The target is a DUF3231 family protein from Bacillus, and the sequence used here may represent just one of its domains.

Target sequence: MLHYGEVFDIWSYLLAAQGAIASHQVFMNHTGDEDLKKFLESLIENDINSEIEELKTLLKVNGVALPPAPPERPVASIEDIPPGARINDAEIAAAVATGLAAGLVTCSQVMG

Its binding site was mostly helical, combining nonpolar side chains and small alanines with several acidic residues. The starting design, a 92-residue minibinder, laid two helices against it.

Starting binder: MRSPVRLLLRLIKLLRRILREARDKGDPESSAFAILVIVAMYVLFLAVTWLRRKSGSKGLSVSAEEIEELEEALEEFFREDLPEFLEAFRRR

Folding the sequences together gives this model.
Amino acid sequence: MLHYGEVFDIWSYLLAAQGAIASHQVFMNHTGDEDLKKFLESLIENDINSEIEELKTLLKVNGVALPPAPPERPVASIEDIPPGARINDAEIAAAVATGLAAGLVTCSQVMG
Amino acid sequence: MRSPVRLLLRLIKLLRRILREARDKGDPESSAFAILVIVAMYVLFLAVTWLRRKSGSKGLSVSAEEIEELEEALEEFFREDLPEFLEAFRRR
């Protein structure tokens, strides 16, 4: 069974993972780079969602309430985003890389 | 579940291409944003170095071979792409 520290770590990671879906959906609205867009789609669909389901199951088996998830971000055209609010491909790629680096370290501690 | 190493290798490839495109464009705005890519690559390198230090620990999900692949890709970036960008940047 999980200890309180392990529960908090898993709960916090799940909260962050759900937030990452929303932020990456925003990134997908901003990018015109097809390779980056396909990467983000694959990351959400094949990796983040799978990880979320595993963590939800682990918390439920241990009788722990799930953290809240932010709402999904709707698809939007870049033309509807004011120029000063736009995020370019370099900013997106750097943010995603930094998040994956943090997730790599955290995931190996939690799941390992 | 898919290995995170393959995702990271794909992302490194994307980051390298984005940096090279910014180098070739040469405008100040593109160059400034390219620095974010360099910082992100350094953060990835630190994370991979941390994983190497923990590779002997029980329960790690990433193999030593996978860590070596990430390290080689990151070292190639710092050995090849970063100096080329810095040379072009200084020329401006």

All structures and outcomes here were computed, and no effect on binding has been tested experimentally. Each variant was compared with the parent sequence, meaning the best design up to that point. Substitutions always refer to the binder.

## Variant 1: R2K/L36Q

Binder R2 grazed target N46 and D47, while L36, in the second helix, rested against target E91. The variant ranked better and became the parent sequence. K2 only brushed target N46, and Q36 lightly touched target E91 and A94. A polar glutamine may suit an acidic neighbor better than leucine does, but these faint contacts did not reveal which substitution helped.

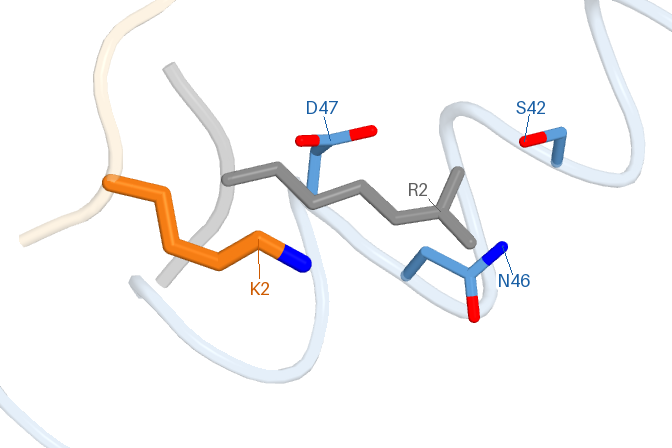
R2K is shown near target S42, N46 and D47, with the old side chain gray, the new one orange and target residues blue. In every panel, a dashed line is a polar contact in that particular model; the text follows the consensus of the predictions, so the two can differ.

## Variant 2: L14R/E21Y

In the binder's first helix, L14 lay against target D35 and F39, and E21 sat near the like-charged target D33. This pair ranked far worse, with no reliable binding mode. Although tyrosine removed a possible repulsion, arginine may have placed a charge where target F39 needed a nonpolar partner.

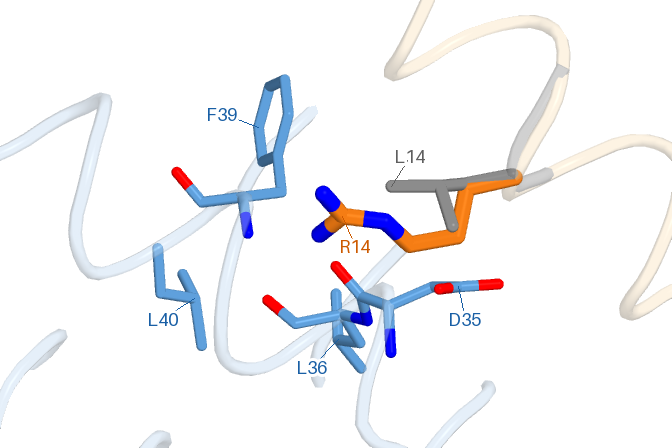
L14R is shown beside target D35, L36, F39 and L40, with the variant laid onto the earlier design's pose.

## Variant 3: K2A/Q36T

Binder K2 skimmed target N46, and Q36 skimmed target E91 and A94. The ranking fell sharply, and the binder could not be placed with confidence. Threonine, branched close to the backbone, is less favorable in helices, but the loss of such light contacts did not explain so large a drop.

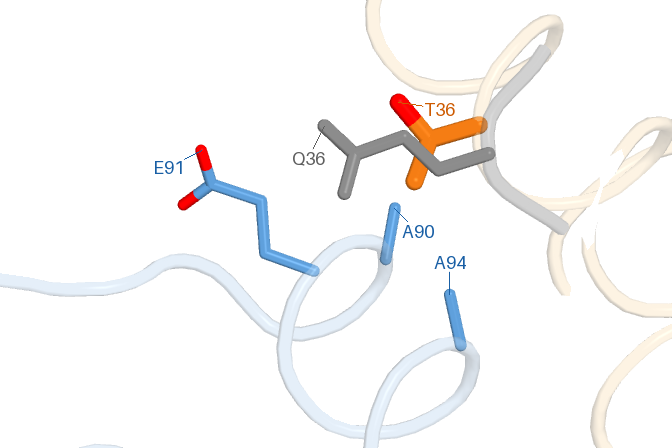
Q36T is shown with target A90, E91 and A94.

## Variant 4: L11Y/L14I

Binder L11 nestled among target F39, V96 and A97, one helical turn from L14, which met target D35 and F39. The result ranked far worse and gave no dependable complex. Tyrosine may have been too large for this nonpolar patch, or isoleucine's different branching may have spoiled the neighboring fit.

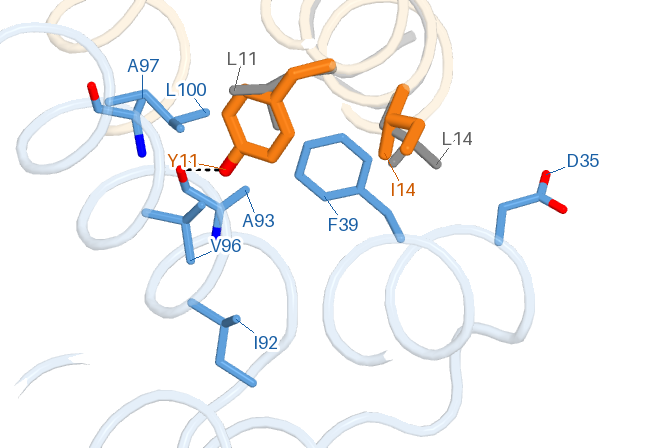
L11Y/L14I is shown among target D35, F39, A93, V96, A97 and L100.

## Variant 5: I18F/Q36L

Binder I18 contacted target A90, and Q36, here returned to leucine, lay loosely by target E91 and A94. The combination ranked worse. F18 spread across target D33, L36, D89 and A93, and binder L36 regained its contact with target E91, while binder L7 lost target L100. The broader contact brought no net benefit, perhaps because both substitutions put nonpolar groups beside acids.

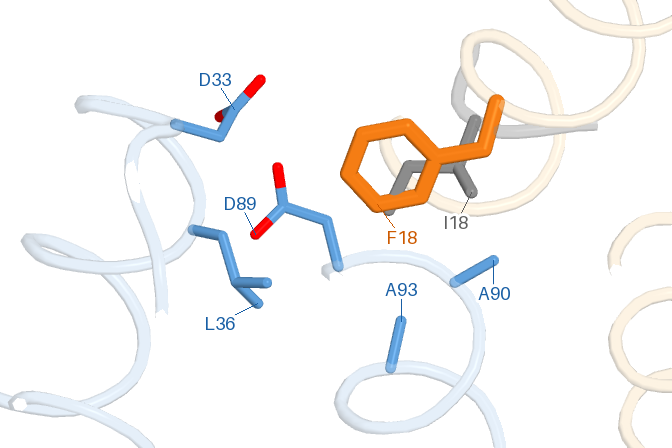
I18F is shown with target D33, L36, D89, A90 and A93.

## Variant 6: K2N/F33N

Binder K2 made only glancing contact with target N46, whereas F33 covered target N88 and E91. Two asparagines gave a worse ranking. N2 formed a backbone hydrogen bond with target D47, and N33 hydrogen-bonded to target N88 and touched A90. However, binder V37 and A47 lost their contacts with target A90 and A101, so the new bonds may not have repaid looser packing along the second helix.

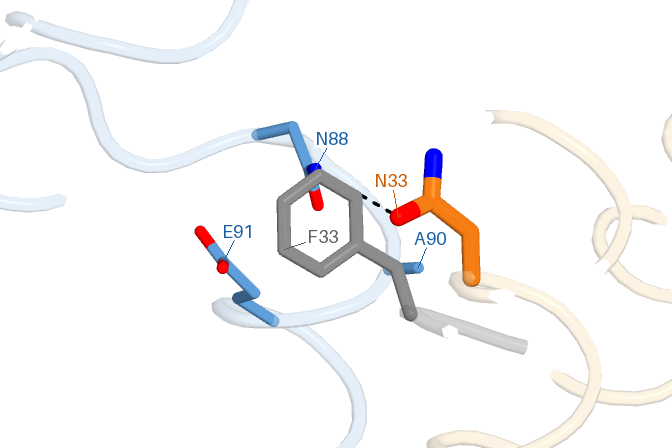
F33N is shown beside target N88, A90 and E91.

## Variant 7: A40V/L44I

In the second helix, binder A40 faced target A94, and L44 spanned target A97 and A101. This variant ranked far below the parent sequence and had no convincing docked structure. Facing alanines let helices approach closely, so added branching near the backbone at either position could have pushed them apart.

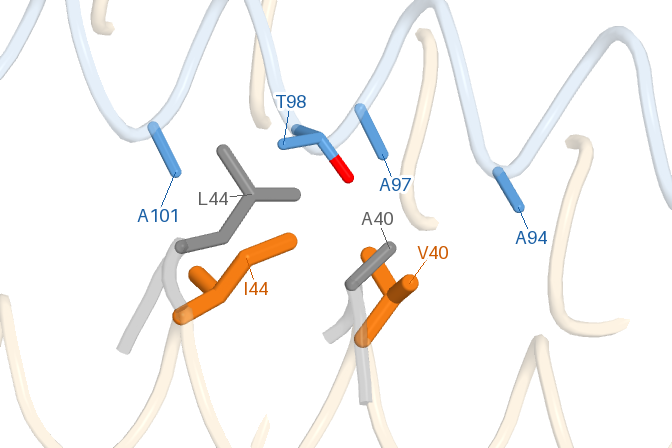
A40V/L44I is shown opposite target A94, A97, T98 and A101.

## Variant 8: L7E/R17L

Binder L7 touched target F39, L43, D47 and L100, and R17 formed salt bridges with target D33 and D35. The pair ranked much worse, leaving the binder's position uncertain. Both substitutions plausibly hurt the charge match, since glutamate brought an acid near target D47 and leucine could not form salt bridges.

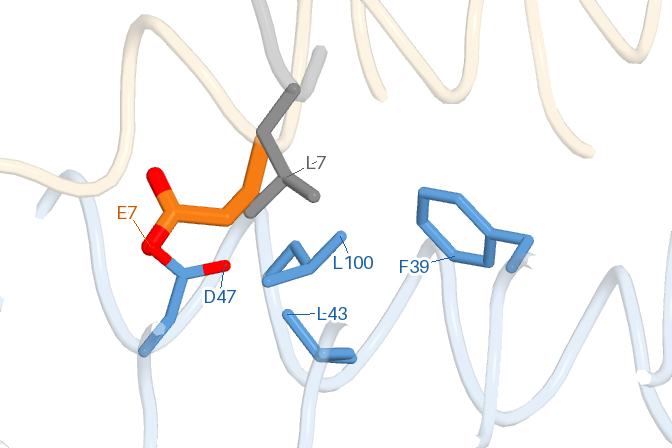
L7E is shown with target F39, L43, D47 and L100.

## Variant 9: K2Q/L7S

Binder K2 brushed target N46, while L7 sat among target F39, L43, D47 and L100. The ranking was essentially unchanged, and the parent sequence was kept. Q2 remained peripheral, S7 hydrogen-bonded to target D47, binder R10 gained a hydrogen bond to target S42, and binder M1 reached target E54. These gains may have offset the lost leucine packing, suggesting that position 7 could accept a neutral polar residue.

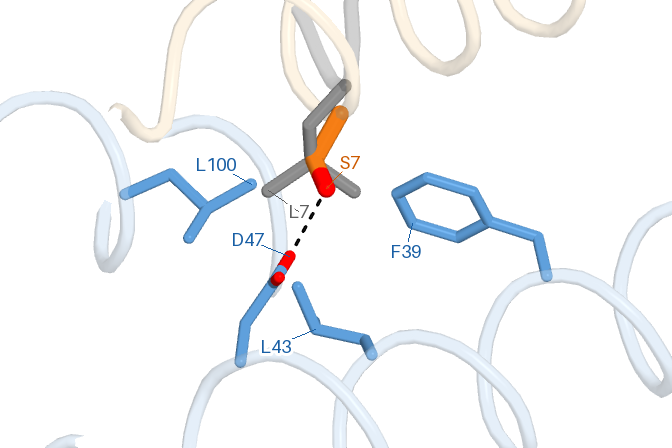
L7S is shown with target F39, L43, D47 and L100.

## Variant 10: I18L/F33L

Binder I18 leaned on target A90, and F33 on target N88 and E91. Though chemically conservative, the variant ranked far worse. L18 shifted to target D89, while L33 kept the same partners as phenylalanine. Side-chain shape may matter here, but the modest contact changes did not account for the size of the loss.

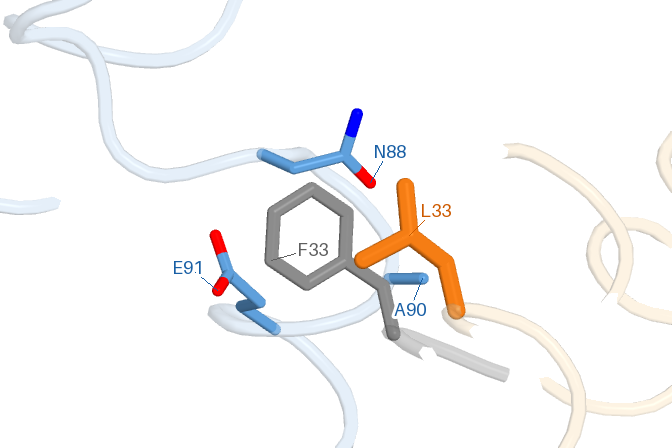
F33L is shown beside target N88, A90 and E91.

## Variant 11: L14R/V43F

Binder L14 adjoined target D35 and F39, and V43 just reached target A101. A far worse ranking followed, without a trustworthy pose. This second setback involving L14R strengthened the suspicion that arginine fitted poorly beside target F39, although phenylalanine could also have crowded the second helix.

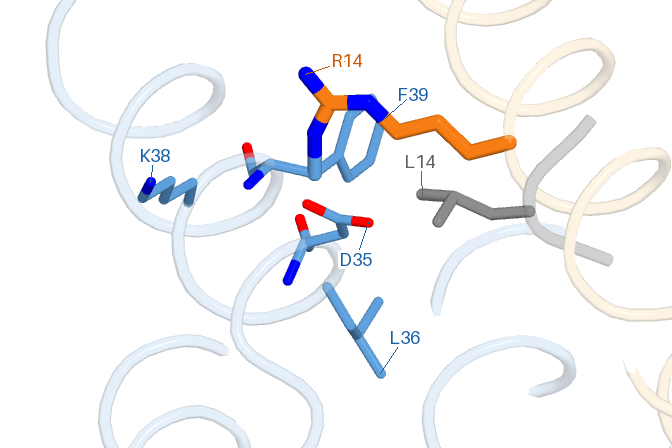
L14R is shown with target D35, L36, K38 and F39.

## Variant 12: A40T/L51M

Binder A40 sat against target A94, and L51 against target L104. The variant ranked far worse, and no credible complex emerged. Like valine earlier, threonine may have been too bulky opposite target A94, though neither replacement was tested alone.

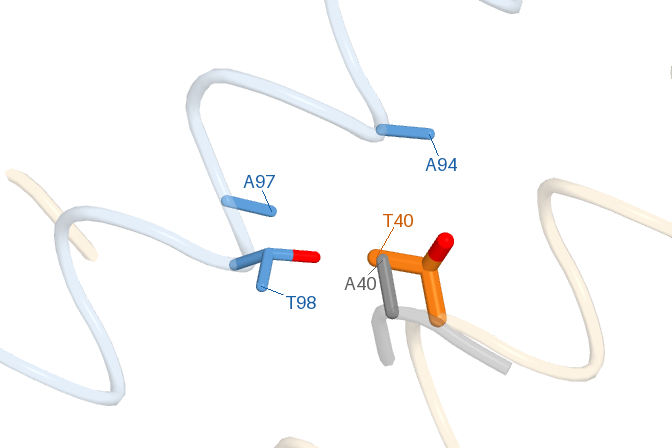
A40T is shown facing target A94, A97 and T98.

## Variant 13: L51P/G59D

Binder L51 contacted target L104, while G59, in a loop, had no consistent partner. These substitutions ranked far worse, and the binding mode was unresolved. Proline probably disrupted the second helix, although replacing a flexible glycine could also have strained the loop.

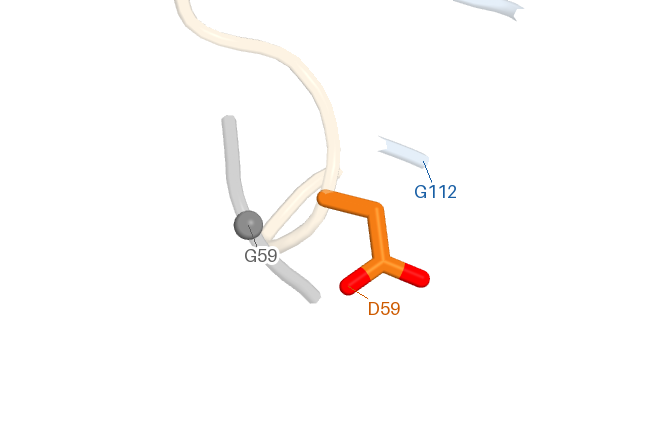
G59D is shown near target G112.

## Variant 14: M1W/W50F

Binder M1 touched target C107, and W50 touched target V105. The design ranked below the parent sequence. W1 hydrogen-bonded to target Y13 and E51 and lay against L100 and L104, while F50 retained target V105. Binder L8 lost target L100, so the large tryptophan may have displaced existing packing, though the smaller ring at position 50 could also have contributed.

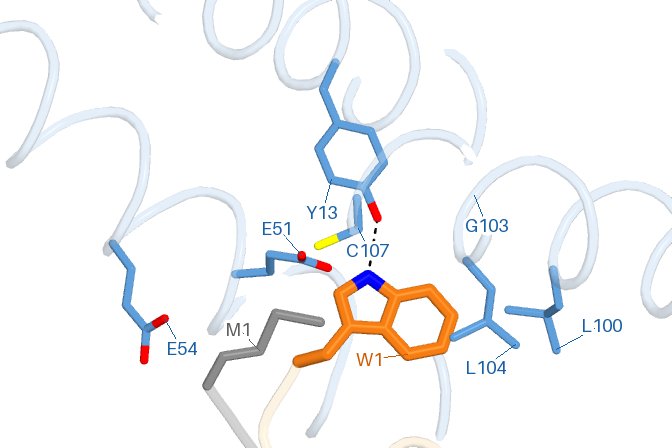
M1W is shown among target Y13, E51, E54, L100, L104 and C107.

## Variant 15: I18V/F33N

Binder I18 met target A90, close to where F33 met target N88 and E91. This version ranked far worse and could not be docked reliably. F33N had accompanied a milder loss in variant 6, so shrinking both residues may have removed too much packing from this end of the interface.

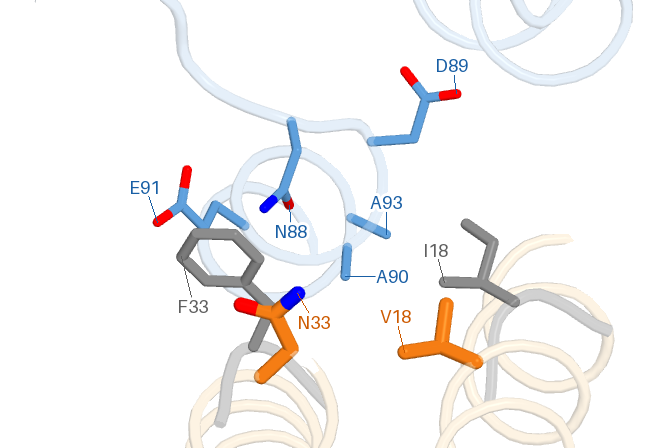
I18V/F33N is shown with target N88, D89, A90, E91 and A93.

## Variant 16: S3F/L7H

Binder S3, in the N-terminal loop, had no stable target contact, while L7 lay against target F39, L43, D47 and L100. The pair ranked better and was carried forward as the new parent sequence. F3 reached target L104, and H7 fitted against target F39, S42, L43 and N46, hydrogen-bonding to S42. Binder R10 also bonded to target S42, although several contacts lapsed, including the salt bridge from binder R17 to target D35. Phenylalanine probably added useful nonpolar contact while histidine suited a mixed surface, but their contributions were not separated.

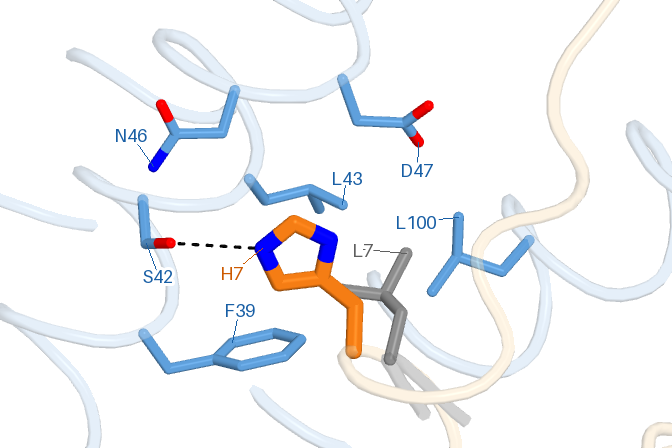
L7H is shown with target F39, S42, L43, N46, D47 and L100.

## Variant 17: M1L/R17I

Binder M1 now lay among target Y13, E51, L55, C107 and M111, and R17 paired with target D33. The variant ranked far worse. L1 kept all those partners except L55, and binder F3 gained target L100 and G103, but I17 made no lasting contact. Loss of the salt bridge was the likeliest cause, consistent with the setback involving R17L.

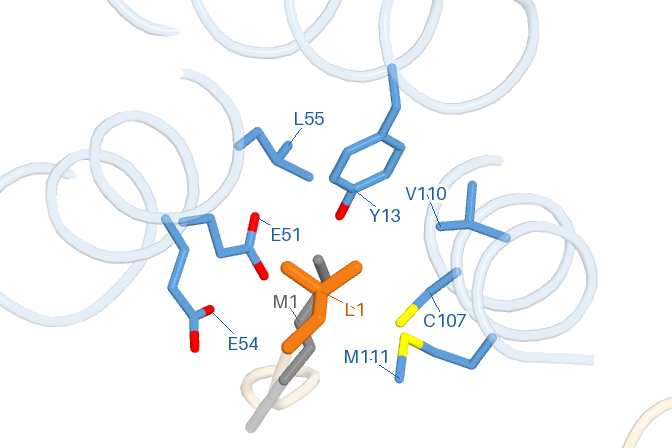
M1L is shown with target Y13, E51, E54, L55, C107 and M111.

## Variant 18: M1L/E21R

Binder M1 again started among target Y13, E51, L55, C107 and M111, while E21 had no regular partner. This combination ranked better and replaced the parent sequence. L1 packed as in variant 17 and added a backbone hydrogen bond with target E54, while R21 formed a salt bridge with target D33. Since both variants shared M1L, their opposite outcomes pointed to the value of positive charge near this acidic patch.

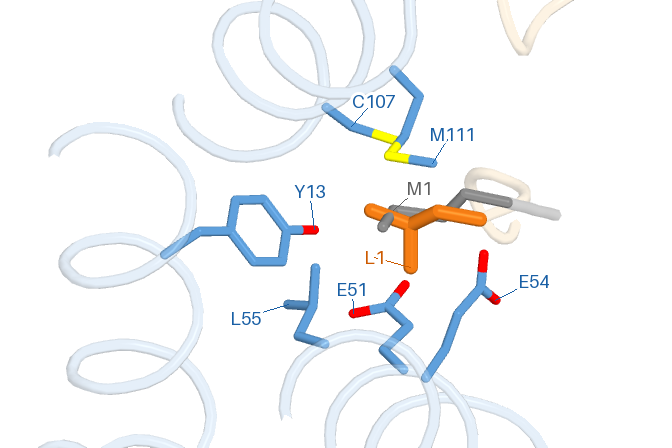
M1L is shown among target Y13, E51, E54, L55, C107 and M111.

## Variant 19: P4F/H7W

Binder P4 rested on target L43 and D47, and H7 contacted target F39 and L43 while hydrogen-bonding to the side chain and backbone of target S42. The larger aromatics ranked far worse, with no well-defined complex. They may have overcrowded the site, disturbed histidine's hydrogen bonds or removed a useful proline constraint on the loop.

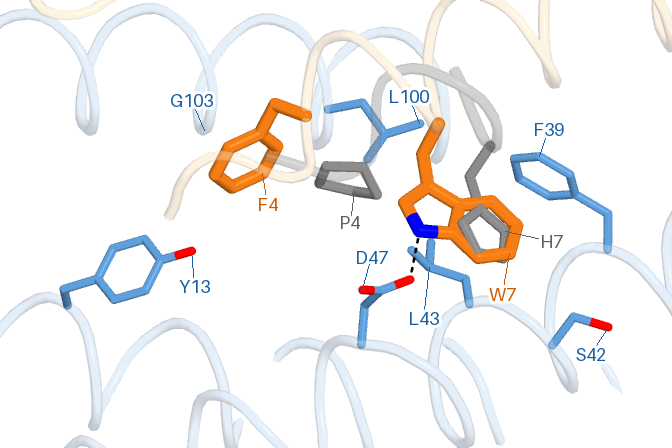
P4F/H7W is shown with target Y13, F39, S42, L43, D47 and L100.

## The final design

Variant 18 was the best overall. It carried M1L/R2K/S3F/L7H/E21R/L36Q, ranked far better than the starting design and had a confidently predicted interface.

Final binder: LKFPVRHLLRLIKLLRRILRRARDKGDPESSAFAIQVIVAMYVLFLAVTWLRRKSGSKGLSVSAEEIEELEEALEEFFREDLPEFLEAFRRR

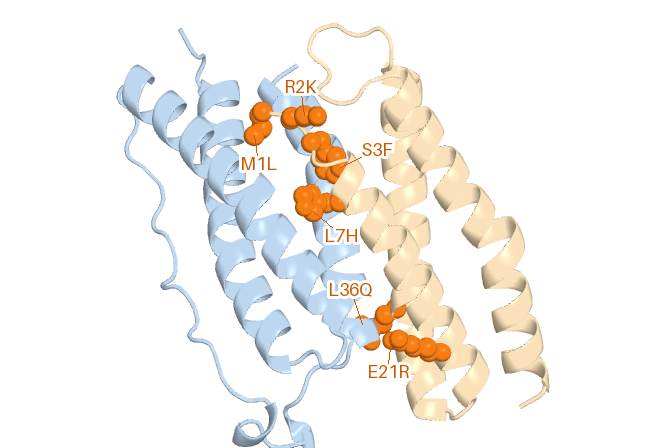
The whole final complex is shown with the target pale blue, the binder pale orange and side chains that differ from the start as orange spheres.

The predictions favored a closely fitted nonpolar core. Binder L8, L11, L14 and L15 covered target L36, F39, A93, V96, A97, L100 and L104. In the second helix, binder V37, A40, L44 and A47 followed target A90, A94, A97 and A101, with binder W50 on target V105. Binder I18 and F33 closed one end around target N88 to E91, and every variant replacing either ranked lower.

At the other end, the models favored binder L1 near target Y13, C107 and M111, an aromatic F3 against target L100 and L104, and a compact P4 by target L43. Binder position 7 suited a moderately sized residue able to hydrogen-bond, with histidine pairing with target S42. Arginines at binder positions 17 and 21 complemented the acidic patch of target D33 and D35.

The predictions argued against extra bulk or branching at binder positions 11, 40 and 44, positive charge at 14, an acid at 7, large aromatics at both 4 and 7, proline within the second helix, and loss of R17. Because substitutions always came in pairs, these preferences remained inferences, best supported where several variants agreed.